# Replacements in a nanobody designed against a SmpA/OmlA family protein

The target, a SmpA/OmlA family protein from Planococcaceae: MKRILQTVLLSFLLVGCSDVYSKSDSSPILDKEFIEANAKIGQTKDEVEEIFGTEYFAGKGEFETNEVWVYDKVNDDFEYEKSIQRVPFDAIREGNVDYQLYINFVEDEAFMYLYIYRGEDGELWQYQVNPDGTTQDKKM

The starting nanobody, numbered sequentially along its chain: EVQLVESGGGLVQPGRSLTLSCAASGFTLSEYRTGWYRQAPGKQRELVAAIAGSKIYYADSVKGRFTISRDNAKNSIYLQMNSLRPEDTALYYCAAAGALPEQTYWGQGTQVTVSS

The two are predicted to dock like this:
């Protein structure tokens, strides 16, 4: 009974568990499998924030009508200059930054995703979702 | 080698039509945001029309007069320009943009001159 009540504190749940009907207040883990499952062409900025969270930096792409959002995971107190123009390849290779996810928008819709990460082989890899919906995953 | 090659420019009278073509080699156009830009002397380069997947957009100044299209089998995009005006005079560029700035490719441009 006491163990069940402690487990019922874990079942917090139906009474006080806001995770069931509240907005997600925590950022998801943006690993490769999450990107593969959730990065879809045509998502709105609101949908992207709902899925990937609000912790990004932004800039204008090469074409003035593009907006680019970048999600990253920076480890410890590591700092780097955040710019849509520069990929921190060495920081990703060395594990100071786990990844960068680039999302390109035109108007309000995502038309391209690029996920840059360190593979199990120790090399840099990119996973890309193209405007036509095709995907590529290749070593850099 | 990645290339974009424009063609179809020329000198035409106001009210006439032209079709611009852009053929890509070394990459698949449908995997990029592609489009047409123009630059008149002394002005900044501006977007004319673009296509990304199934989405198409136009500059306000050309809506209803210009039509962009893509032919995936020919790996090409086109700009049909109707009801041409002197202010459409410019060097027209084909461009393709990937997810990163270095994945941006430009053609050399084709001149369109609209003059009586």

All structures and binding outcomes here were computed, and none was measured in an experiment.

1. Binding was examined for the variant carrying glutamate 31 to tyrosine in CDR1 and proline 101 to arginine in CDR3, and the prediction was rough parity with the starting design. Binder Glu31 had rested on target Asn130, near the like charge of Asp132. Tyrosine removed that charge and packed against target Asn130, Asp132, Thr134 and Gln136. Binder Arg101 traded proline's contact with target Gln85 for a salt bridge to Glu62. The added contacts brought no net gain, so the starting design remained the incumbent, the best design so far.

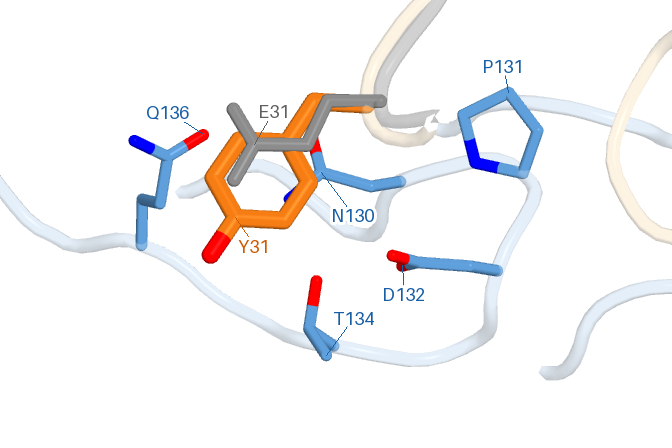
Glutamate 31 to tyrosine, with the old side chain gray, the new one orange, and target residues including Asn130, Asp132 and Gln136 blue. These views use one predicted model apiece and draw its polar contacts as dashes; the discussion ignores those that don't recur across predictions.

2. With lysine 55 to threonine in CDR2 and leucine 100 to tryptophan in CDR3, the binder was predicted to hold the target far less firmly than the incumbent. Threonine touched target Val106 but lost lysine's salt bridges to Glu107 and Glu109. Tryptophan kept leucine's contacts with target Val87 and Leu114 but lost Tyr102. Missing charge pairs, a ring too bulky for this hydrophobic patch, or both may have been responsible.

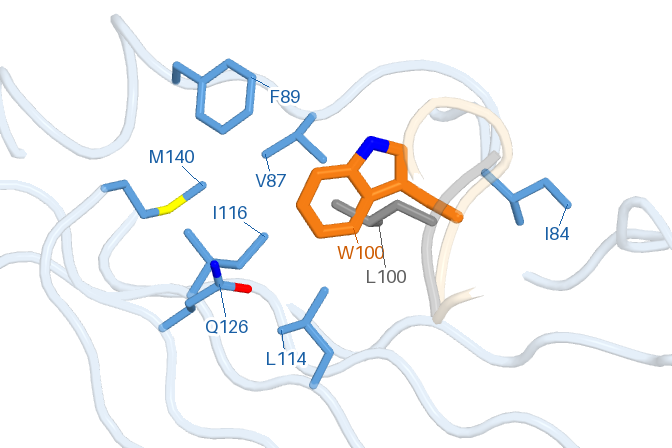
Leucine 100 to tryptophan, with target residues including Ile84, Val87 and Leu114.

3. Alanine 99 to valine and threonine 104 to histidine, both in the binder's CDR3, greatly weakened predicted binding. Alanine had lain against target Met112 and Leu114, its backbone hydrogen-bonded to Asn104. Valine added target Tyr102 but lost that bond, perhaps because its branched side chain crowded the target's strands. Histidine kept threonine's contact with target Phe63 but not Glu62.

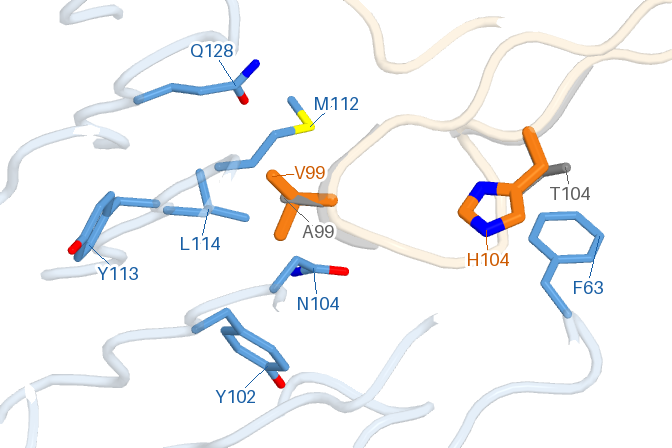
Alanine 99 to valine and threonine 104 to histidine, with target residues including Phe63, Tyr102, Asn104 and Met112.

4. Calculations indicated that arginine 33 to lysine in CDR1, with leucine 100 to asparagine, disfavored complex formation relative to the incumbent. Arginine had packed against target Phe63, Asn66 and Phe111 and hydrogen-bonded to Thr65 and Asn66. Lysine bonded to target Asn66 and Asn104 and kept Phe111, but left Phe63. Binder Asn100 no longer reached target Leu114, and its polar amide probably suited the hydrophobic patch less well than leucine.

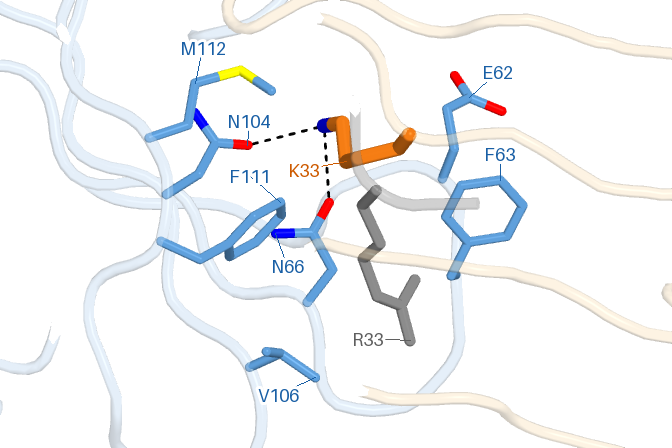
Arginine 33 to lysine, with target residues including Phe63, Asn66, Asn104 and Phe111.

5. There was reason to expect that serine 30 to tyrosine in CDR1, with alanine 99 to leucine, made binding far weaker. Serine had hydrogen-bonded to target Asp132, and alanine had fitted against target Met112 and Leu114. The variant could not be placed reliably on the target, so there were no new contacts to interpret. Crowding by the larger side chains was only a possibility.

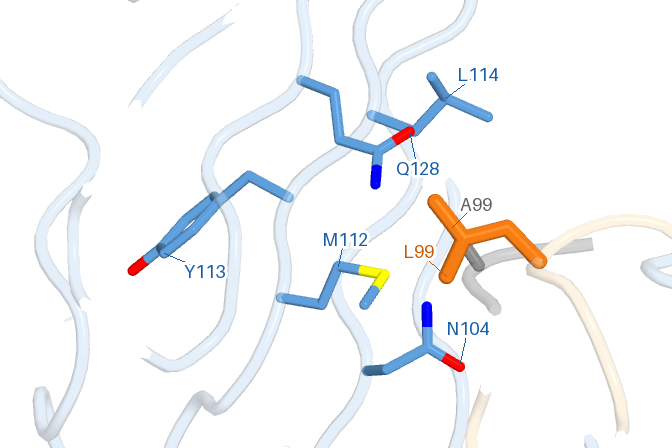
Alanine 99 to leucine, with target residues including Asn104, Met112 and Leu114.

6. For the variant with glutamate 31 to serine and arginine 33 to glutamate, the modelled interaction suffered badly. Serine removed the negative charge near target Asp132 but only grazed that region. Binder Glu33 kept a hydrogen bond to target Asn66 and contact with Phe111, while losing Phe63 and Thr65. A carboxylate beside aromatic rings may have been costly, since shielding a charge from water is unfavorable.

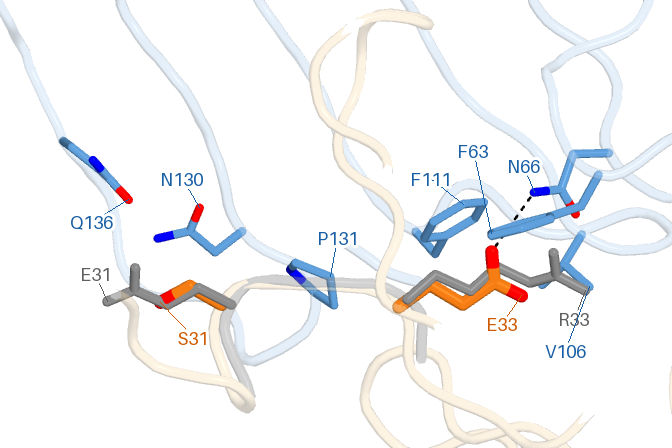
Arginine 33 to glutamate and glutamate 31 to serine, with target residues including Phe63, Asn66, Phe111 and Asn130.

7. Binding was computed for glutamate 31 to leucine with alanine 99 to tyrosine, and the result was a large loss relative to the incumbent. Leucine, like glutamate, rested on target Asn130. Binder Tyr99 kept target Met112 and Leu114, reached Gln128 and hydrogen-bonded to Asn130, but lost the backbone bond to Asn104. Binder Ser30 also let go of target Asp132, suggesting that accommodating the ring disturbed the surrounding fit.

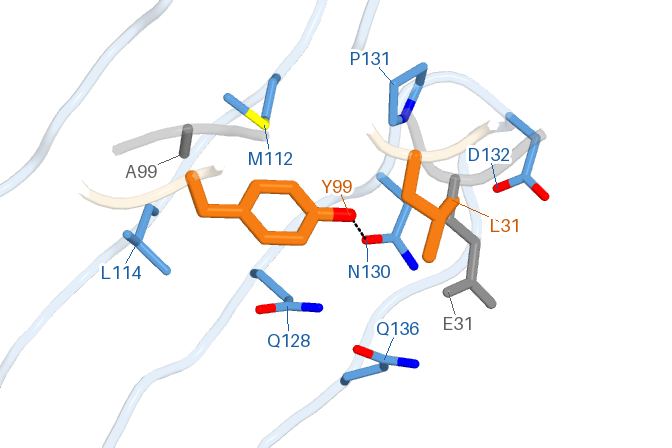
Alanine 99 to tyrosine and glutamate 31 to leucine, with target residues including Met112, Gln128 and Asn130.

8. With alanine 96 to leucine and threonine 104 to asparagine, both in CDR3, the binder was predicted to hold the target much less firmly. Alanine had only brushed target Phe63, whereas threonine had packed against both it and Glu62. No trustworthy arrangement of the complex emerged, so contacts could not explain the loss.

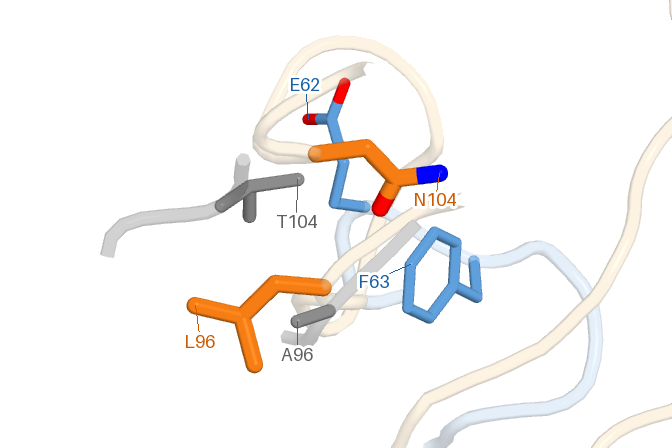
Threonine 104 to asparagine and alanine 96 to leucine, overlaid on the incumbent's pose beside target Glu62 and Phe63.

9. Glutamate 31 to tyrosine, now paired with alanine 97 to glutamate in CDR3, strengthened predicted binding. Tyrosine again spread across target Asn130, Asp132, Thr134 and Gln136, plausibly replacing repulsion with packing. Binder Glu97 gave up alanine's contact with target Phe63 and merely skimmed Met112. Binder Arg45 picked up target Phe63, while binder Ala99 lost its backbone bond to target Asn104, so that bond was evidently not essential. Neither replacement was tried alone, and the contacts did not reveal why this pair outperformed variant 1. Both were carried forward in the new incumbent.

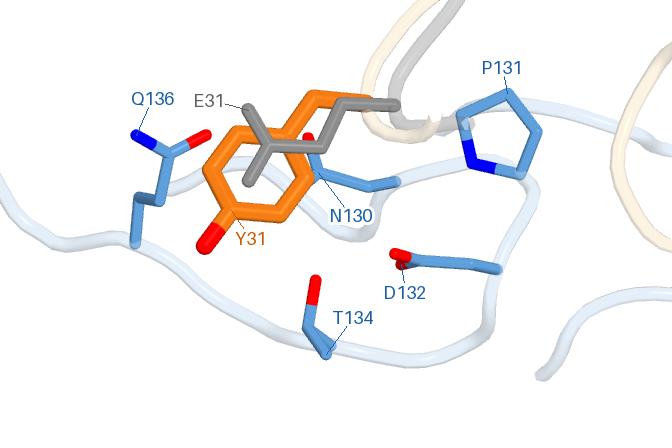
Glutamate 31 to tyrosine, with target residues including Asn130, Asp132, Thr134 and Gln136.

10. Calculations indicated that arginine 33 to alanine, with glutamate 102 to serine in CDR3, favored complex formation. In the incumbent, arginine had hydrogen-bonded to target Thr65 and packed against Thr65 and Phe111. Alanine instead lay against target Phe63 and Phe111, and the binder shifted. Its framework Tyr37 bonded to the backbone of target Glu62, and its Ala50 and Ala52 met target Phe63 and Val106, respectively. A small nonpolar side chain may have allowed a fit against the rings that arginine, lysine and glutamate did not. Binder position 102 scarcely reached target Gln85 before or after, though a contribution could not be excluded. This variant became the incumbent.

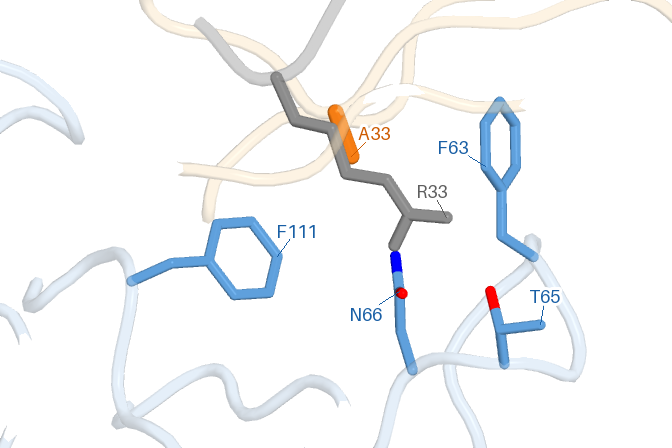
Arginine 33 to alanine, with target Phe63, Thr65, Asn66 and Phe111.

11. There was reason to expect that threonine 34 to valine in CDR1, with glutamine 103 to aspartate in CDR3, made binding stronger. Valine, like threonine, only brushed target Phe63, and neither side chain at binder position 103 touched the target consistently. Elsewhere, binder Ser54 gained a backbone hydrogen bond to target Glu109, and binder Lys55 regained its salt bridge to target Glu107. The benefit was presumably indirect, perhaps through loop positioning. Both replacements joined the incumbent.

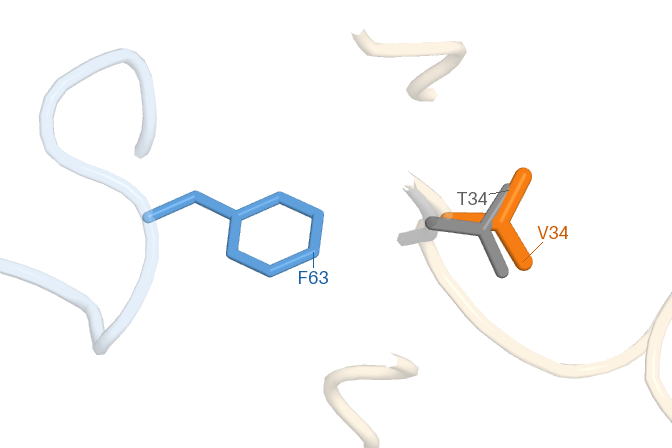
Threonine 34 to valine, with target Phe63.

12. For the variant with alanine 52 to isoleucine in CDR2 and alanine 96 to leucine, the predicted interaction suffered. Isoleucine added target Phe63, Thr65 and Asn66 to alanine's contacts with Val106 and Phe111, while binder position 96 still hardly met target Phe63. However, binder Ala33 lost target Phe111, binder Tyr37 its hydrogen bond to target Glu64, and binder Ser54 its backbone bond to target Glu109. The added bulk may have won contacts at its neighbors' expense.

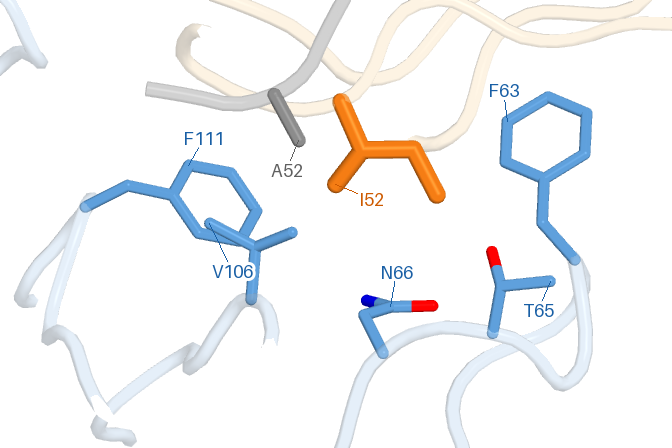
Alanine 52 to isoleucine, with target Phe63, Thr65, Asn66, Val106 and Phe111.

13. Binding was modelled for tyrosine 32 to isoleucine in CDR1 with serine 54 to arginine in CDR2, and the result was a large loss relative to the incumbent. Tyrosine had made only glancing contact, whereas isoleucine pressed against target Asn66, Asn104 and Met112. Arginine forfeited serine's hydrogen bonds to target Glu109 and found no steady partner, despite its complementary charge. Binder Tyr31 and Ala33 also lost target Asn130 and Phe111, respectively, so a disturbed CDR1 may have added to the cost.

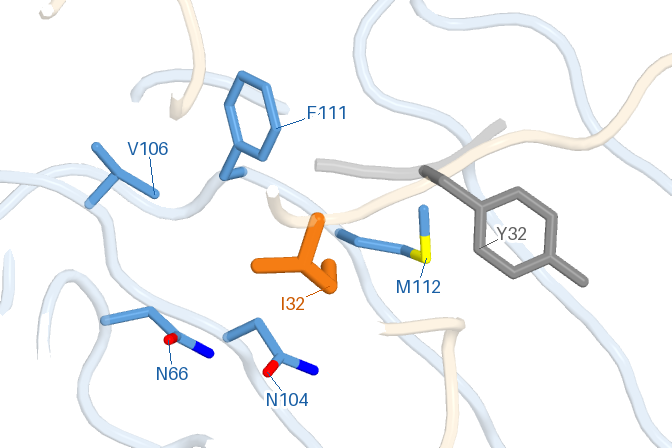
Tyrosine 32 to isoleucine, with target residues including Asn66, Asn104 and Met112.

14. With glutamate 97 to asparagine and alanine 99 to leucine, the binder was predicted to hold the target less firmly. In the incumbent, binder Glu97 had by now settled against the target loop from Gly61 to Phe63, hydrogen-bonding to its backbone and to Asn66. The shorter, neutral asparagine lost this network. Leucine touched more of the target than alanine, including Val68 and Tyr102, but lacked the backbone bond to Asn104. Either replacement could have caused the decline.

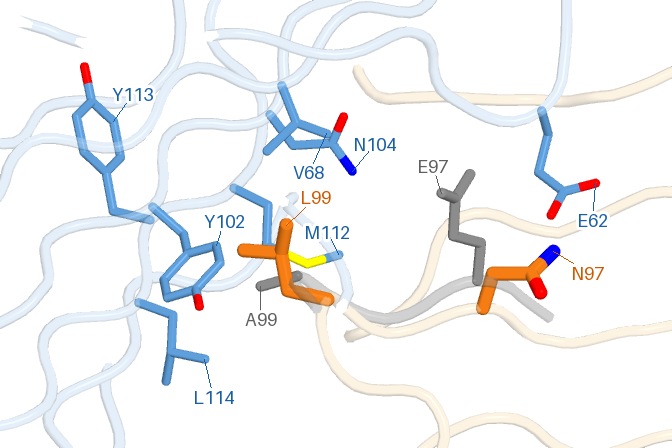
Alanine 99 to leucine and glutamate 97 to asparagine, with target residues including Glu62, Val68, Asn104 and Met112.

15. Tyrosine 31 to arginine and threonine 104 to leucine in the binder sharply weakened predicted binding. Arginine kept tyrosine's contact with target Asn130 but lost Gln136, and formed no salt bridge with nearby Asp132. Leucine rested on target Glu62, as threonine had. Binder Tyr37 lost its bond to target Glu64, and binder Ser54 its backbone bond to target Glu109, suggesting that the disturbance spread across the interface.

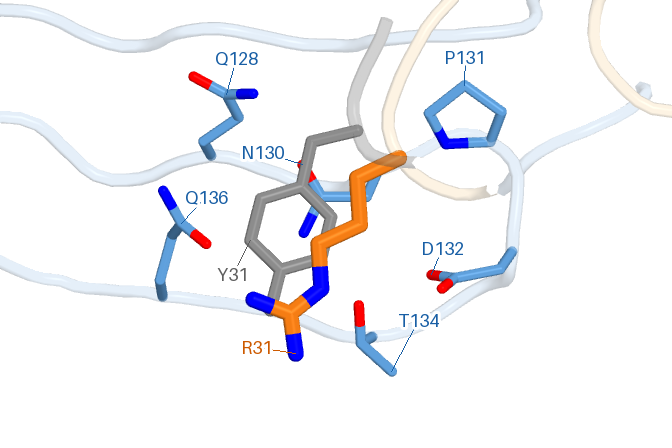
Tyrosine 31 to arginine, with target residues including Asn130, Asp132 and Gln136.

The best design overall was variant 11, which had a confidently modelled interface and was predicted to bind far better than the start. It carried glutamate 31 to tyrosine, arginine 33 to alanine, threonine 34 to valine, alanine 97 to glutamate, glutamate 102 to serine and glutamine 103 to aspartate.

Its sequence: EVQLVESGGGLVQPGRSLTLSCAASGFTLSYYAVGWYRQAPGKQRELVAAIAGSKIYYADSVKGRFTISRDNAKNSIYLQMNSLRPEDTALYYCAAEGALPSDTYWGQGTQVTVSS

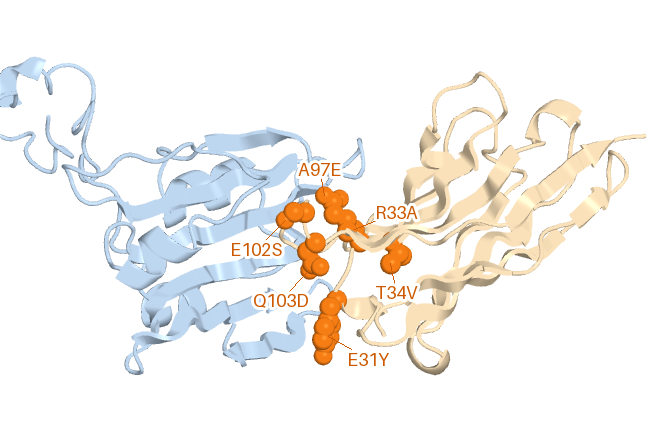
The whole final complex, with the target pale blue, the binder pale orange, and side chains that differ from the start as orange spheres.

Because replacements came in pairs, preferences at single positions remained inferences. The predictions favored small nonpolar side chains over target Phe63, Val106 and Phe111, supplied by binder Ala33, Ala50 and Ala52. They likewise favored binder Ala99 against target Met112 and Leu114, and the medium-sized hydrophobic binder Leu100 against target Val87, Tyr102 and Leu114.

Around these patches, the predictions favored well-placed polar groups. Binder Glu97 and framework Tyr37 hydrogen-bonded to the target's Glu62 loop, and binder Arg45 paired with that glutamate's charge. Binder Ser54 and Lys55 engaged target Glu109 and Glu107, respectively, while the neutral aromatic binder Tyr31 covered target Asn130 and Gln136.

The changes to avoid were those seen only in variants with weaker predicted binding: added bulk at binder positions 30, 52, 54, 96 and especially 99, and replacement of binder Tyr32, Lys55, Leu100 or Thr104. A larger side chain often touched more of the target while the design as a whole fared worse.